# Minibinder variants against MupB

Target, MupB from Pseudomonas: MAPQTRALLQSEANGVRCFSHHPGQHWELVTRAVTRALADSGRQPDDIGAVLLVSGLLDAQNNLEALWLAELGRTLQMQAVPFYAVGLAGCAGFHAGLKMAAALTASGEAEHVLLVTFDQAGDALQRVYGEGSDFVYVTGDAAAACVVSRQPAQMQYALRGKVQYSSNTEQIEHFSNDTDMRSIAALVKRTCQHAEIAPRAVHHFICNNYTLEATRLFCQLAGISFSKAVTAPLAQHAHCFSADNLINLGHLHAEGALQPGEHALLFSTGPFQLGACLITRLAC

Starting binder: SDIEELRKVYKTPKAILEQLGIDDSTPERKRILRKLARRIKNGDDDDGLDILSDADDINEPDIDLDN

A model of the two together, with the target as the first chain:
Amino acid sequence: MAPQTRALLQSEANGVRCFSHHPGQHWELVTRAVTRALADSGRQPDDIGAVLLVSGLLDAQNNLEALWLAELGRTLQMQAVPFYAVGLAGCAGFHAGLKMAAALTASGEAEHVLLVTFDQAGDALQRVYGEGSDFVYVTGDAAAACVVSRQPAQMQYALRGKVQYSSNTEQIEHFSNDTDMRSIAALVKRTCQHAEIAPRAVHHFICNNYTLEATRLFCQLAGISFSKAVTAPLAQHAHCFSADNLINLGHLHAEGALQPGEHALLFSTGPFQLGACLITRLAC
Amino acid sequence: SDIEELRKVYKTPKAILEQLGIDDSTPERKRILRKLARRIKNGDDDDGLDILSDADDINEPDIDLDN
Repeated sequence: MAPQTRALLQSEANGVRCFSHHPGQHWELVTRAVTRALADSGRQPDDIGAVLLVSGLLDAQNNLEALWLAELGRTLQMQAVPFYAVGLAGCAGFHAGLKMAAALTASGEAEHVLLVTFDQAGDALQRVYGEGSDFVYVTGDAAAACVVSRQPAQMQYALRGKVQYSSNTEQIEHFSNDTDMRSIAALVKRTCQHAEIAPRAVHHFICNNYTLEATRLFCQLAGISFSKAVTAPLAQHAHCFSADNLINLGHLHAEGALQPGEHALLFSTGPFQLGACLITRLAC
Repeated sequence: SDIEELRKVYKTPKAILEQLGIDDSTPERKRILRKLARRIKNGDDDDGLDILSDADDINEPDIDLDN
């Protein structure tokens, strides 16, 4: 590792100290995340009508094979449950998947949807990104899961308004007149408007775990104070792709920092994608 | 100097935008980026910033931060 890159990674402004590493199979990470989500929601495998598997690396590094899927279905006791893959959303995949899960429950296709994010860099992928630039970040391996449902019993959070998710490939090829910084600000403004919650009434801000400096930039664009940002998991896990939002939310909840009635704004970016949603902690 | 400090603060947001594929190439986006860099340098951390406001900061100095 180059000395300048090491200095950036060790800086207070970067914020990363460790990364999550899992040398095993993807289904092991997923199994642990799903078991936790079922327990937290009071749901059993038999209650789940659909599974959405979200990955930022789905088509490049995470090869879903029939045997892998069959083993996962057997292990989760969900052999007859339809599994769907959500790819092409980059590190905004959580919001793409959540939007689809909300639609499945609203339509009646499934009463409870299991939303799973997973990405594993392992030893095969680059762990340090952006060497030679002023923005250097590290990736970690993780899975996270939640149950999405219209049944309110035992649910920890209420989704306020609509999940926002957009994708635009034009930005990569025709960068000359796009207002991408404005698109982030507009996305957050719309999310708050749909939730009927002013941005200043948001108690917590959750975004991708790139670096503390990236979190500060997103706070400035969102118009939300950096003091409201969830930052501790970044130091411990680094950027875990599509899992970052749920990792940060889980941390906030476990620390007791997200009290009943409080609001969290969840934001994510990918190369072409933006996502946001607003949740309110329920009493349970 | 203050200019060197501002260039350091500016380079990091610019690098983040580039690495994440977020466009900062137009004069309007560069003005927004300079405004954000100044807020970060000055420690401004107030809720309620609306960078979508039609009111541009006409007093914003025209400093080239890309050097």

All structures and effects on binding described here are computed predictions, not measurements.

1. Should the starting binder carry G48T, its predicted affinity for MupB will fall. G48 lies in a binder loop, where its backbone hydrogen-bonds to the backbone of target G223. Glycine allows close approaches and backbone angles that a β-branched threonine resists, which may explain the loss, though the variant cannot be placed reliably on the target. The starting design remains the running best.

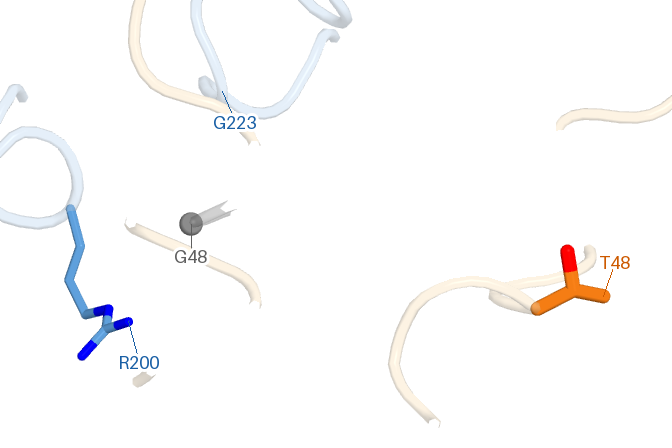
G48T overlaid on the earlier pose near target R200 and G223, with the old residue in gray, the new one in orange and target residues in blue. Throughout, dashed lines are the polar contacts of just the one model drawn; a bond that most other predictions lack is treated as absent in the text.

2. The I16N and D23F variant, set against the running best, is predicted to be a weaker binder. Before mutation, I16 in helix 1 rests against target F135, E213, A214 and L217, and loop residue D23 meets target F175. A polar asparagine probably suits the largely nonpolar surroundings of position 16 poorly, but the new contacts are uncertain and either mutation could be responsible. Neither is kept.

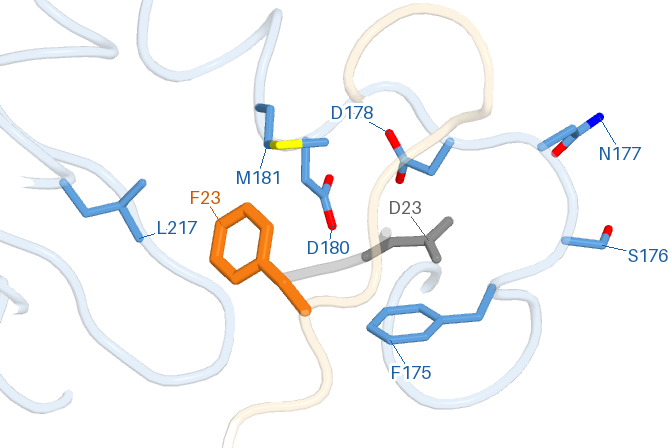
D23F overlaid on the earlier pose, with target residues including F175, N177 and D178.

3. The predicted affinity of the P13I variant, set against the running best, comes out ahead. Both proline and isoleucine at this helix 1 position contact target L217. Elsewhere, binder I40 gains contact with target L217 and Q220, while binder L52 loses target A185. Isoleucine may cover the leucine better, or removing proline may let the helices settle differently. This candidate becomes the running best.

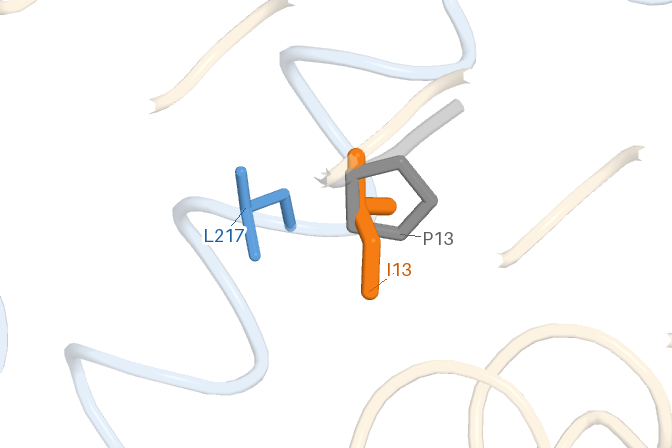
P13I beside target L217.

4. In this binder, L17M with G21H sharply reduces predicted binding. L17 in helix 1 lies against target M181 and L217, while loop residue G21 only grazes target I172, D180 and P271. The variant has no dependable placement. Methionine may fit the nonpolar patch less well, or histidine may crowd or strain the turn after the helix. Both mutations are dropped.

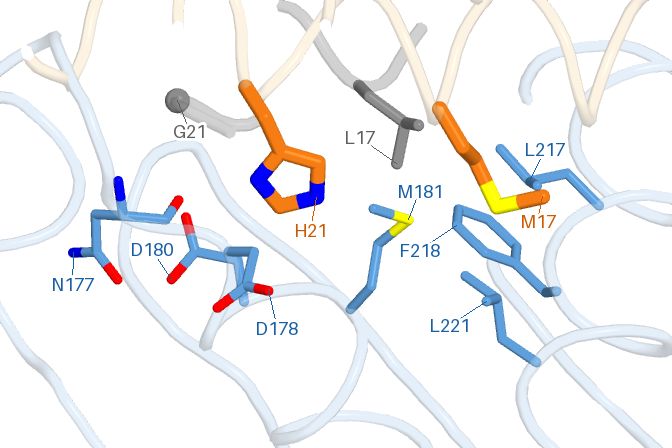
L17M and G21H overlaid on the earlier pose, with target residues including D180, M181 and L217.

5. Should the binder carry I22N and T26N, its affinity is expected to fall steeply. Both positions lie in the loop between helices 1 and 2. In the running best, I22 leans on target D180 and T26 has no lasting contact. Losing the bulk of isoleucine is a plausible cause, as is a change in loop shape, but the variant's binding geometry is unresolved. The running best is unchanged.

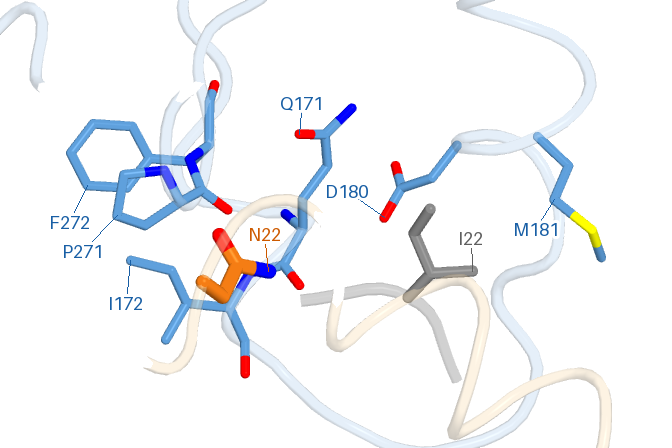
I22N overlaid on the earlier pose, with target residues including D180, M181 and P271.

6. The R39L variant, set against the running best, is modelled as a far weaker binder. R39 in helix 2 lies along target Q220 and hydrogen-bonds to it. Leucine is shorter and its side chain cannot form that bond, which is a likely reason for the loss, although its actual contacts cannot be assigned. The binder keeps R39.

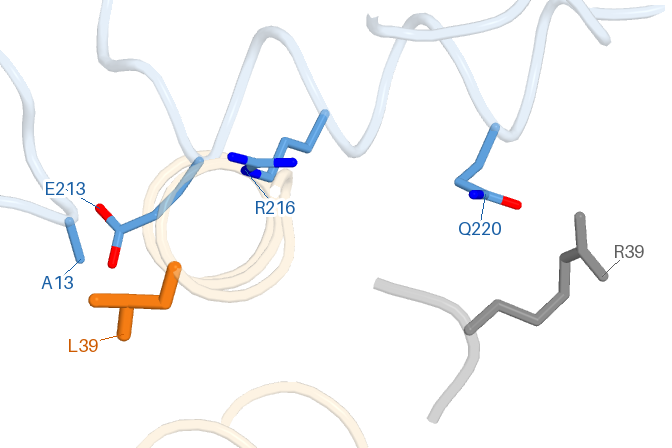
R39L overlaid on the earlier pose, with target residues including E213, R216 and Q220.

7. The computed affinity of the T12H and D23Q variant comes out far behind that of the running best. T12 in helix 1 sits against target E213, whereas loop residue D23 only brushes target H174, F175 and N177. A histidine ring may be too bulky for the threonine's place. With two mutations and no trustworthy model of the complex, the cause stays open, and neither is retained.

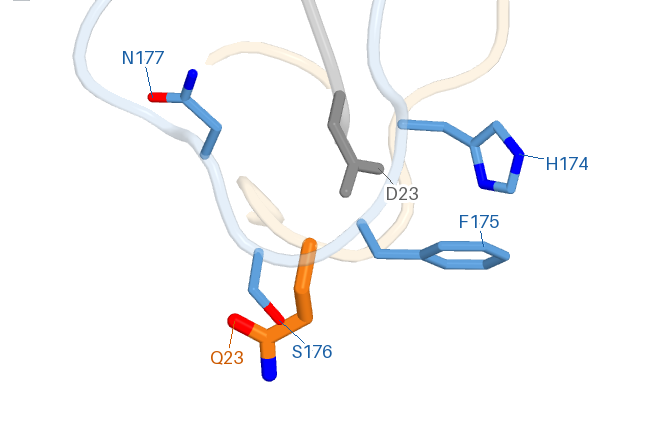
D23Q overlaid on the earlier pose near target H174, F175, S176 and N177.

8. In this binder, T12E with R39H greatly reduces predicted binding. The candidate replaces both the threonine next to target E213 and the arginine bonded to target Q220, and where it sits on MupB is unclear. Glutamate could be repelled by E213, and histidine may be too short to reach Q220. The running best keeps T12 and R39.

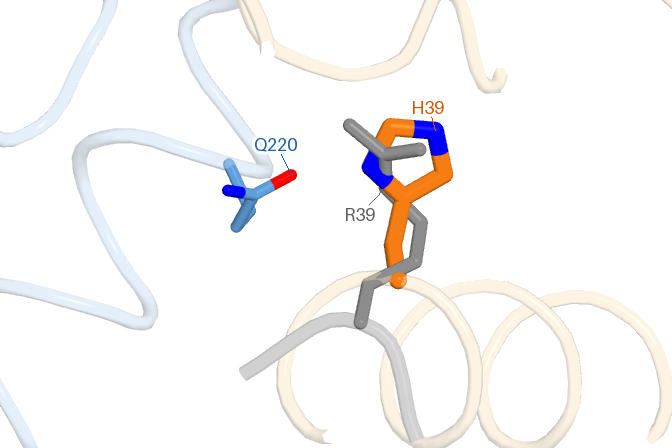
R39H with target Q220.

9. Should the binder carry D23Q and R29L, its predicted affinity will drop substantially. D23 makes only glancing contact, but R29 in helix 2 lies against target N177 and D178 and hydrogen-bonds to the N177 backbone. Leucine offers this acidic loop neither a side-chain donor nor a positive charge. The new contacts are unknown, however, and D23Q also appears in candidate 7, so it may share responsibility. Both are discarded.

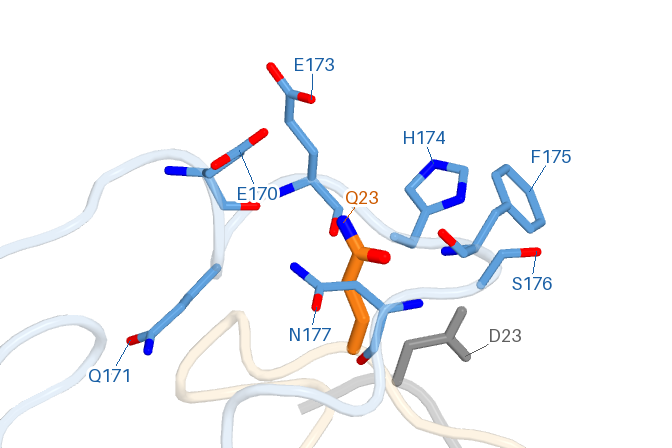
D23Q overlaid on the earlier pose, with target residues including H174, F175 and N177.

10. The L20Y and L36W variant, set against the running best, is expected to be a much weaker binder. L20 in helix 1 meets target F218, and L36 in helix 2 nestles among target L217, Q220 and L221. Either larger aromatic side chain could overfill a space that accommodates leucine, though no reliable structure is available to show this. Neither mutation goes forward.

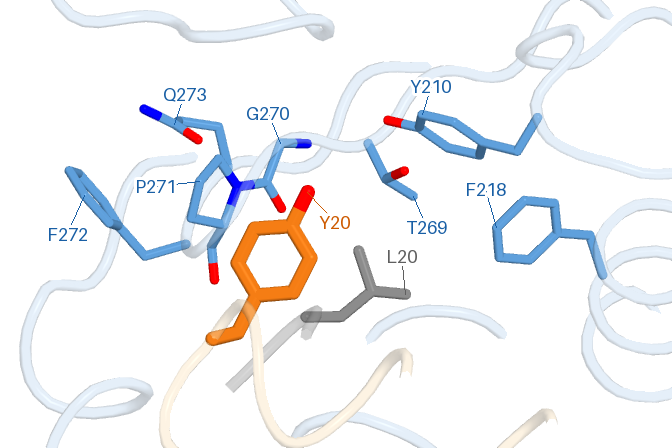
L20Y overlaid on the earlier pose, with target residues including Y210, F218, T269 and F272.

11. The predicted affinity of the I32F and L36V variant comes out ahead of the running best's. In helix 2, I32 contacts only target M181, whereas F32 also reaches target R182 and L221. One turn along, V36 keeps target Q220 but exchanges L217 and L221 for M181. Binder L20, R29 and L52 also gain contact with target T269, D180 and A185, respectively. The smaller valine may leave room for the ring to spread over the nonpolar surface. Both mutations enter the running best.

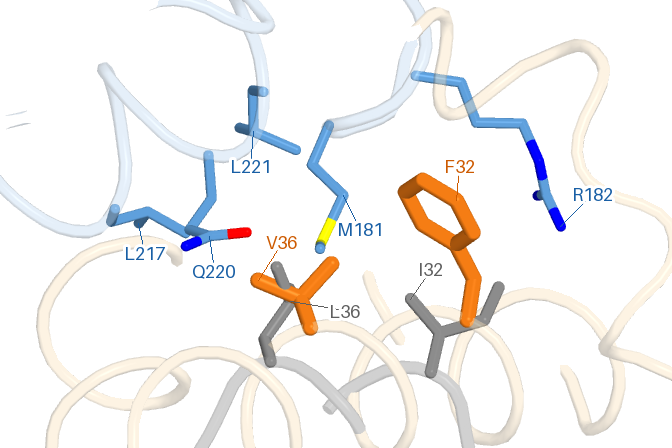
I32F and L36V with target M181, R182, L217, Q220 and L221.

12. In this binder, R39K reduces predicted binding. Lysine still touches target Q220 from helix 2, but the hydrogen bond made by arginine is gone. Since the charge is preserved, this result and R39L together suggest that the position depends on the reach and bonding geometry of arginine's guanidinium group. R39 stays.

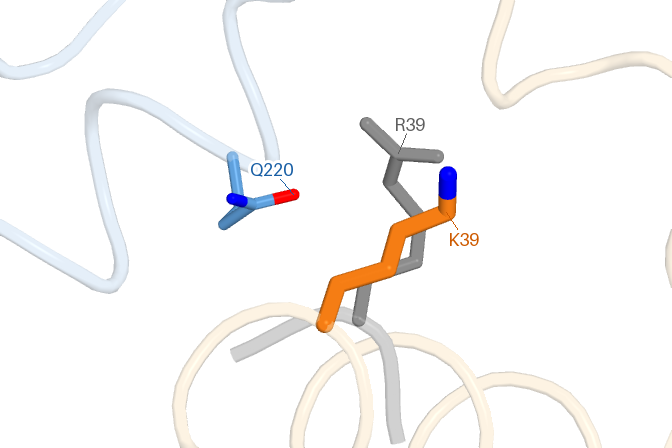
R39K beside target Q220.

13. Should the binder carry L49F, its computed affinity will rise. Leucine and phenylalanine at this loop position both merely skim target G223, so direct contact does not explain the gain. Elsewhere, binder L20 forms a backbone hydrogen bond with target F272 and binder I51 meets target L221, while binder I16 loses target E213. The effect may be indirect, through how the binder settles on MupB. L49F is carried forward.

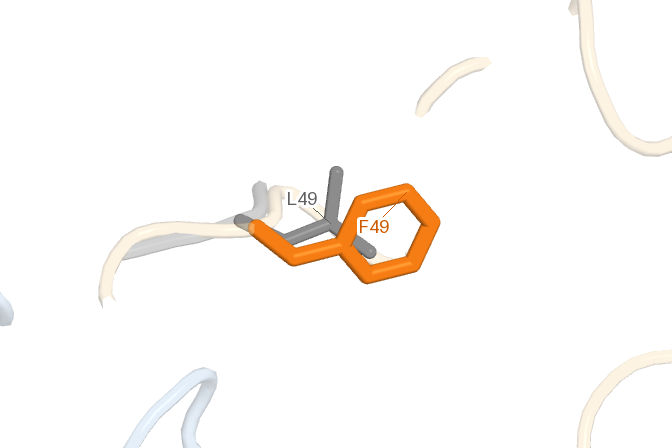
L49F, with no target residue close enough to be drawn.

14. The F32I variant, set against the running best, is predicted to be a weaker binder. Restoring isoleucine in helix 2 preserves contact with target M181 but gives up R182 and L221. Binder L20 also loses target T269 and its bond to F272, and new contacts from binder I16, V36 and I40 apparently do not compensate. This single mutation supports a contribution from the ring itself, at least alongside V36 and F49. F32 stays.

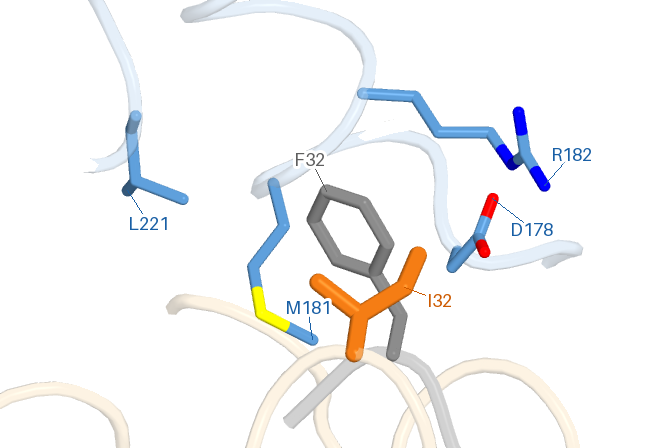
F32I with target D178, M181, R182 and L221.

15. The modelled affinity of the E28Q variant, set against the running best, comes out behind. E28 in helix 2 forms a salt bridge with target R182, whereas Q28 finds no consistent partner. Binder D23 also loses its backbone hydrogen bond with target T179, although binder R29 gains a bond to the backbone of target N177. Glutamine is close to glutamate in size, so the missing charge is the likely cause. E28 is retained.

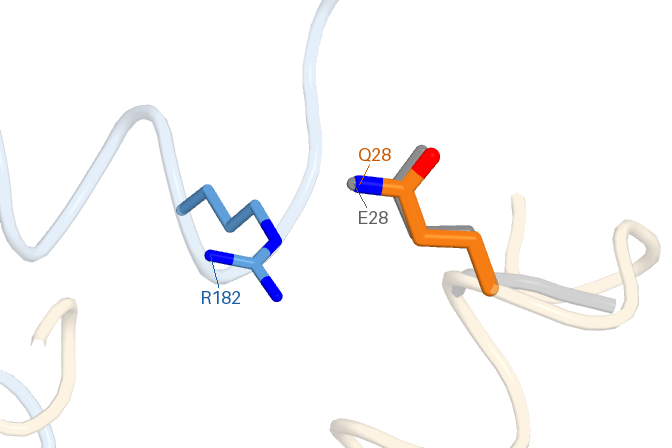
E28Q with target R182.

16. In this binder, D24V does not appreciably alter predicted binding. Loop residue D24 has no persistent target contact, while valine reaches target M181. Binder I16, L17 and V36 gain contact with target E213, L217 and Q220, respectively, but binder F32 loses target L221. These changes may offset one another, and the mutation is not adopted.

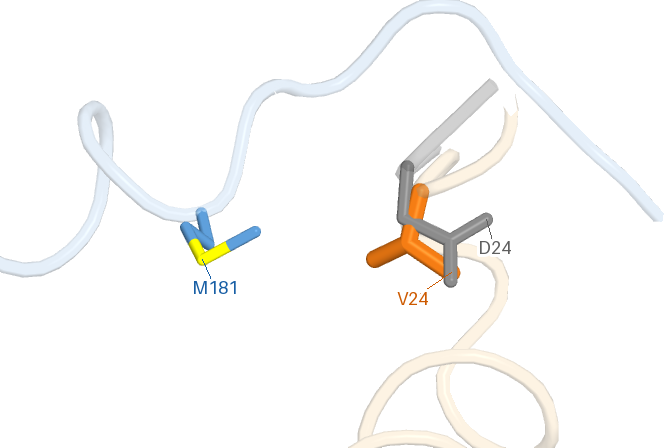
D24V beside target M181.

The best design overall is candidate 13, which carries P13I, I32F, L36V and L49F. It is predicted to bind far more strongly than the starting design, and its interface is modelled with confidence.

Final binder: SDIEELRKVYKTIKAILEQLGIDDSTPERKRFLRKVARRIKNGDDDDGFDILSDADDINEPDIDLDN

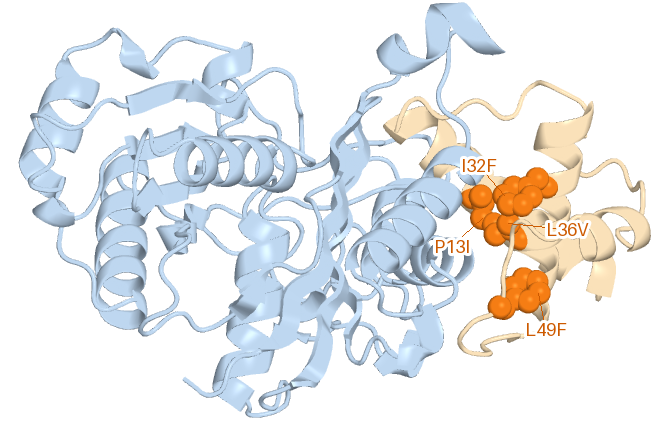
The final complex, with MupB in pale blue, the binder in pale orange and side chains that differ from the start as orange spheres.

Against MupB, the predictions favor a closely fitted nonpolar core. In binder helix 1, I13, I16, L17 and L20 cover target F135, M181, Y210, L217 and F218, with isoleucine preferred to proline at position 13. In helix 2, phenylalanine at position 32 spans target M181, R182 and L221. It is accompanied by a small V36, whose separate effect is untested. Phenylalanine is also favored at binder position 49, despite little direct contact.

Around that core, the predictions favor specific polar partners: arginine at binder position 39 to hydrogen-bond with target Q220, glutamate at 28 to pair with target R182, and glycine at 48 against the backbone of target G223. The final model also has salt bridges from binder R29, D47, D50 and D57 to target D180, K228, K189 and R182, respectively, though no candidate tests these individually.

The clearest changes to avoid in the binder are leucine or lysine at 39, loss of charge at 28, threonine at 48 and a return to isoleucine at 32. Asparagine at 16 or 22, large aromatics at 20 or 36, and the replacements tried at 12, 17, 21, 23, 26 and 29 also warrant caution, but their predicted losses come only from paired mutations.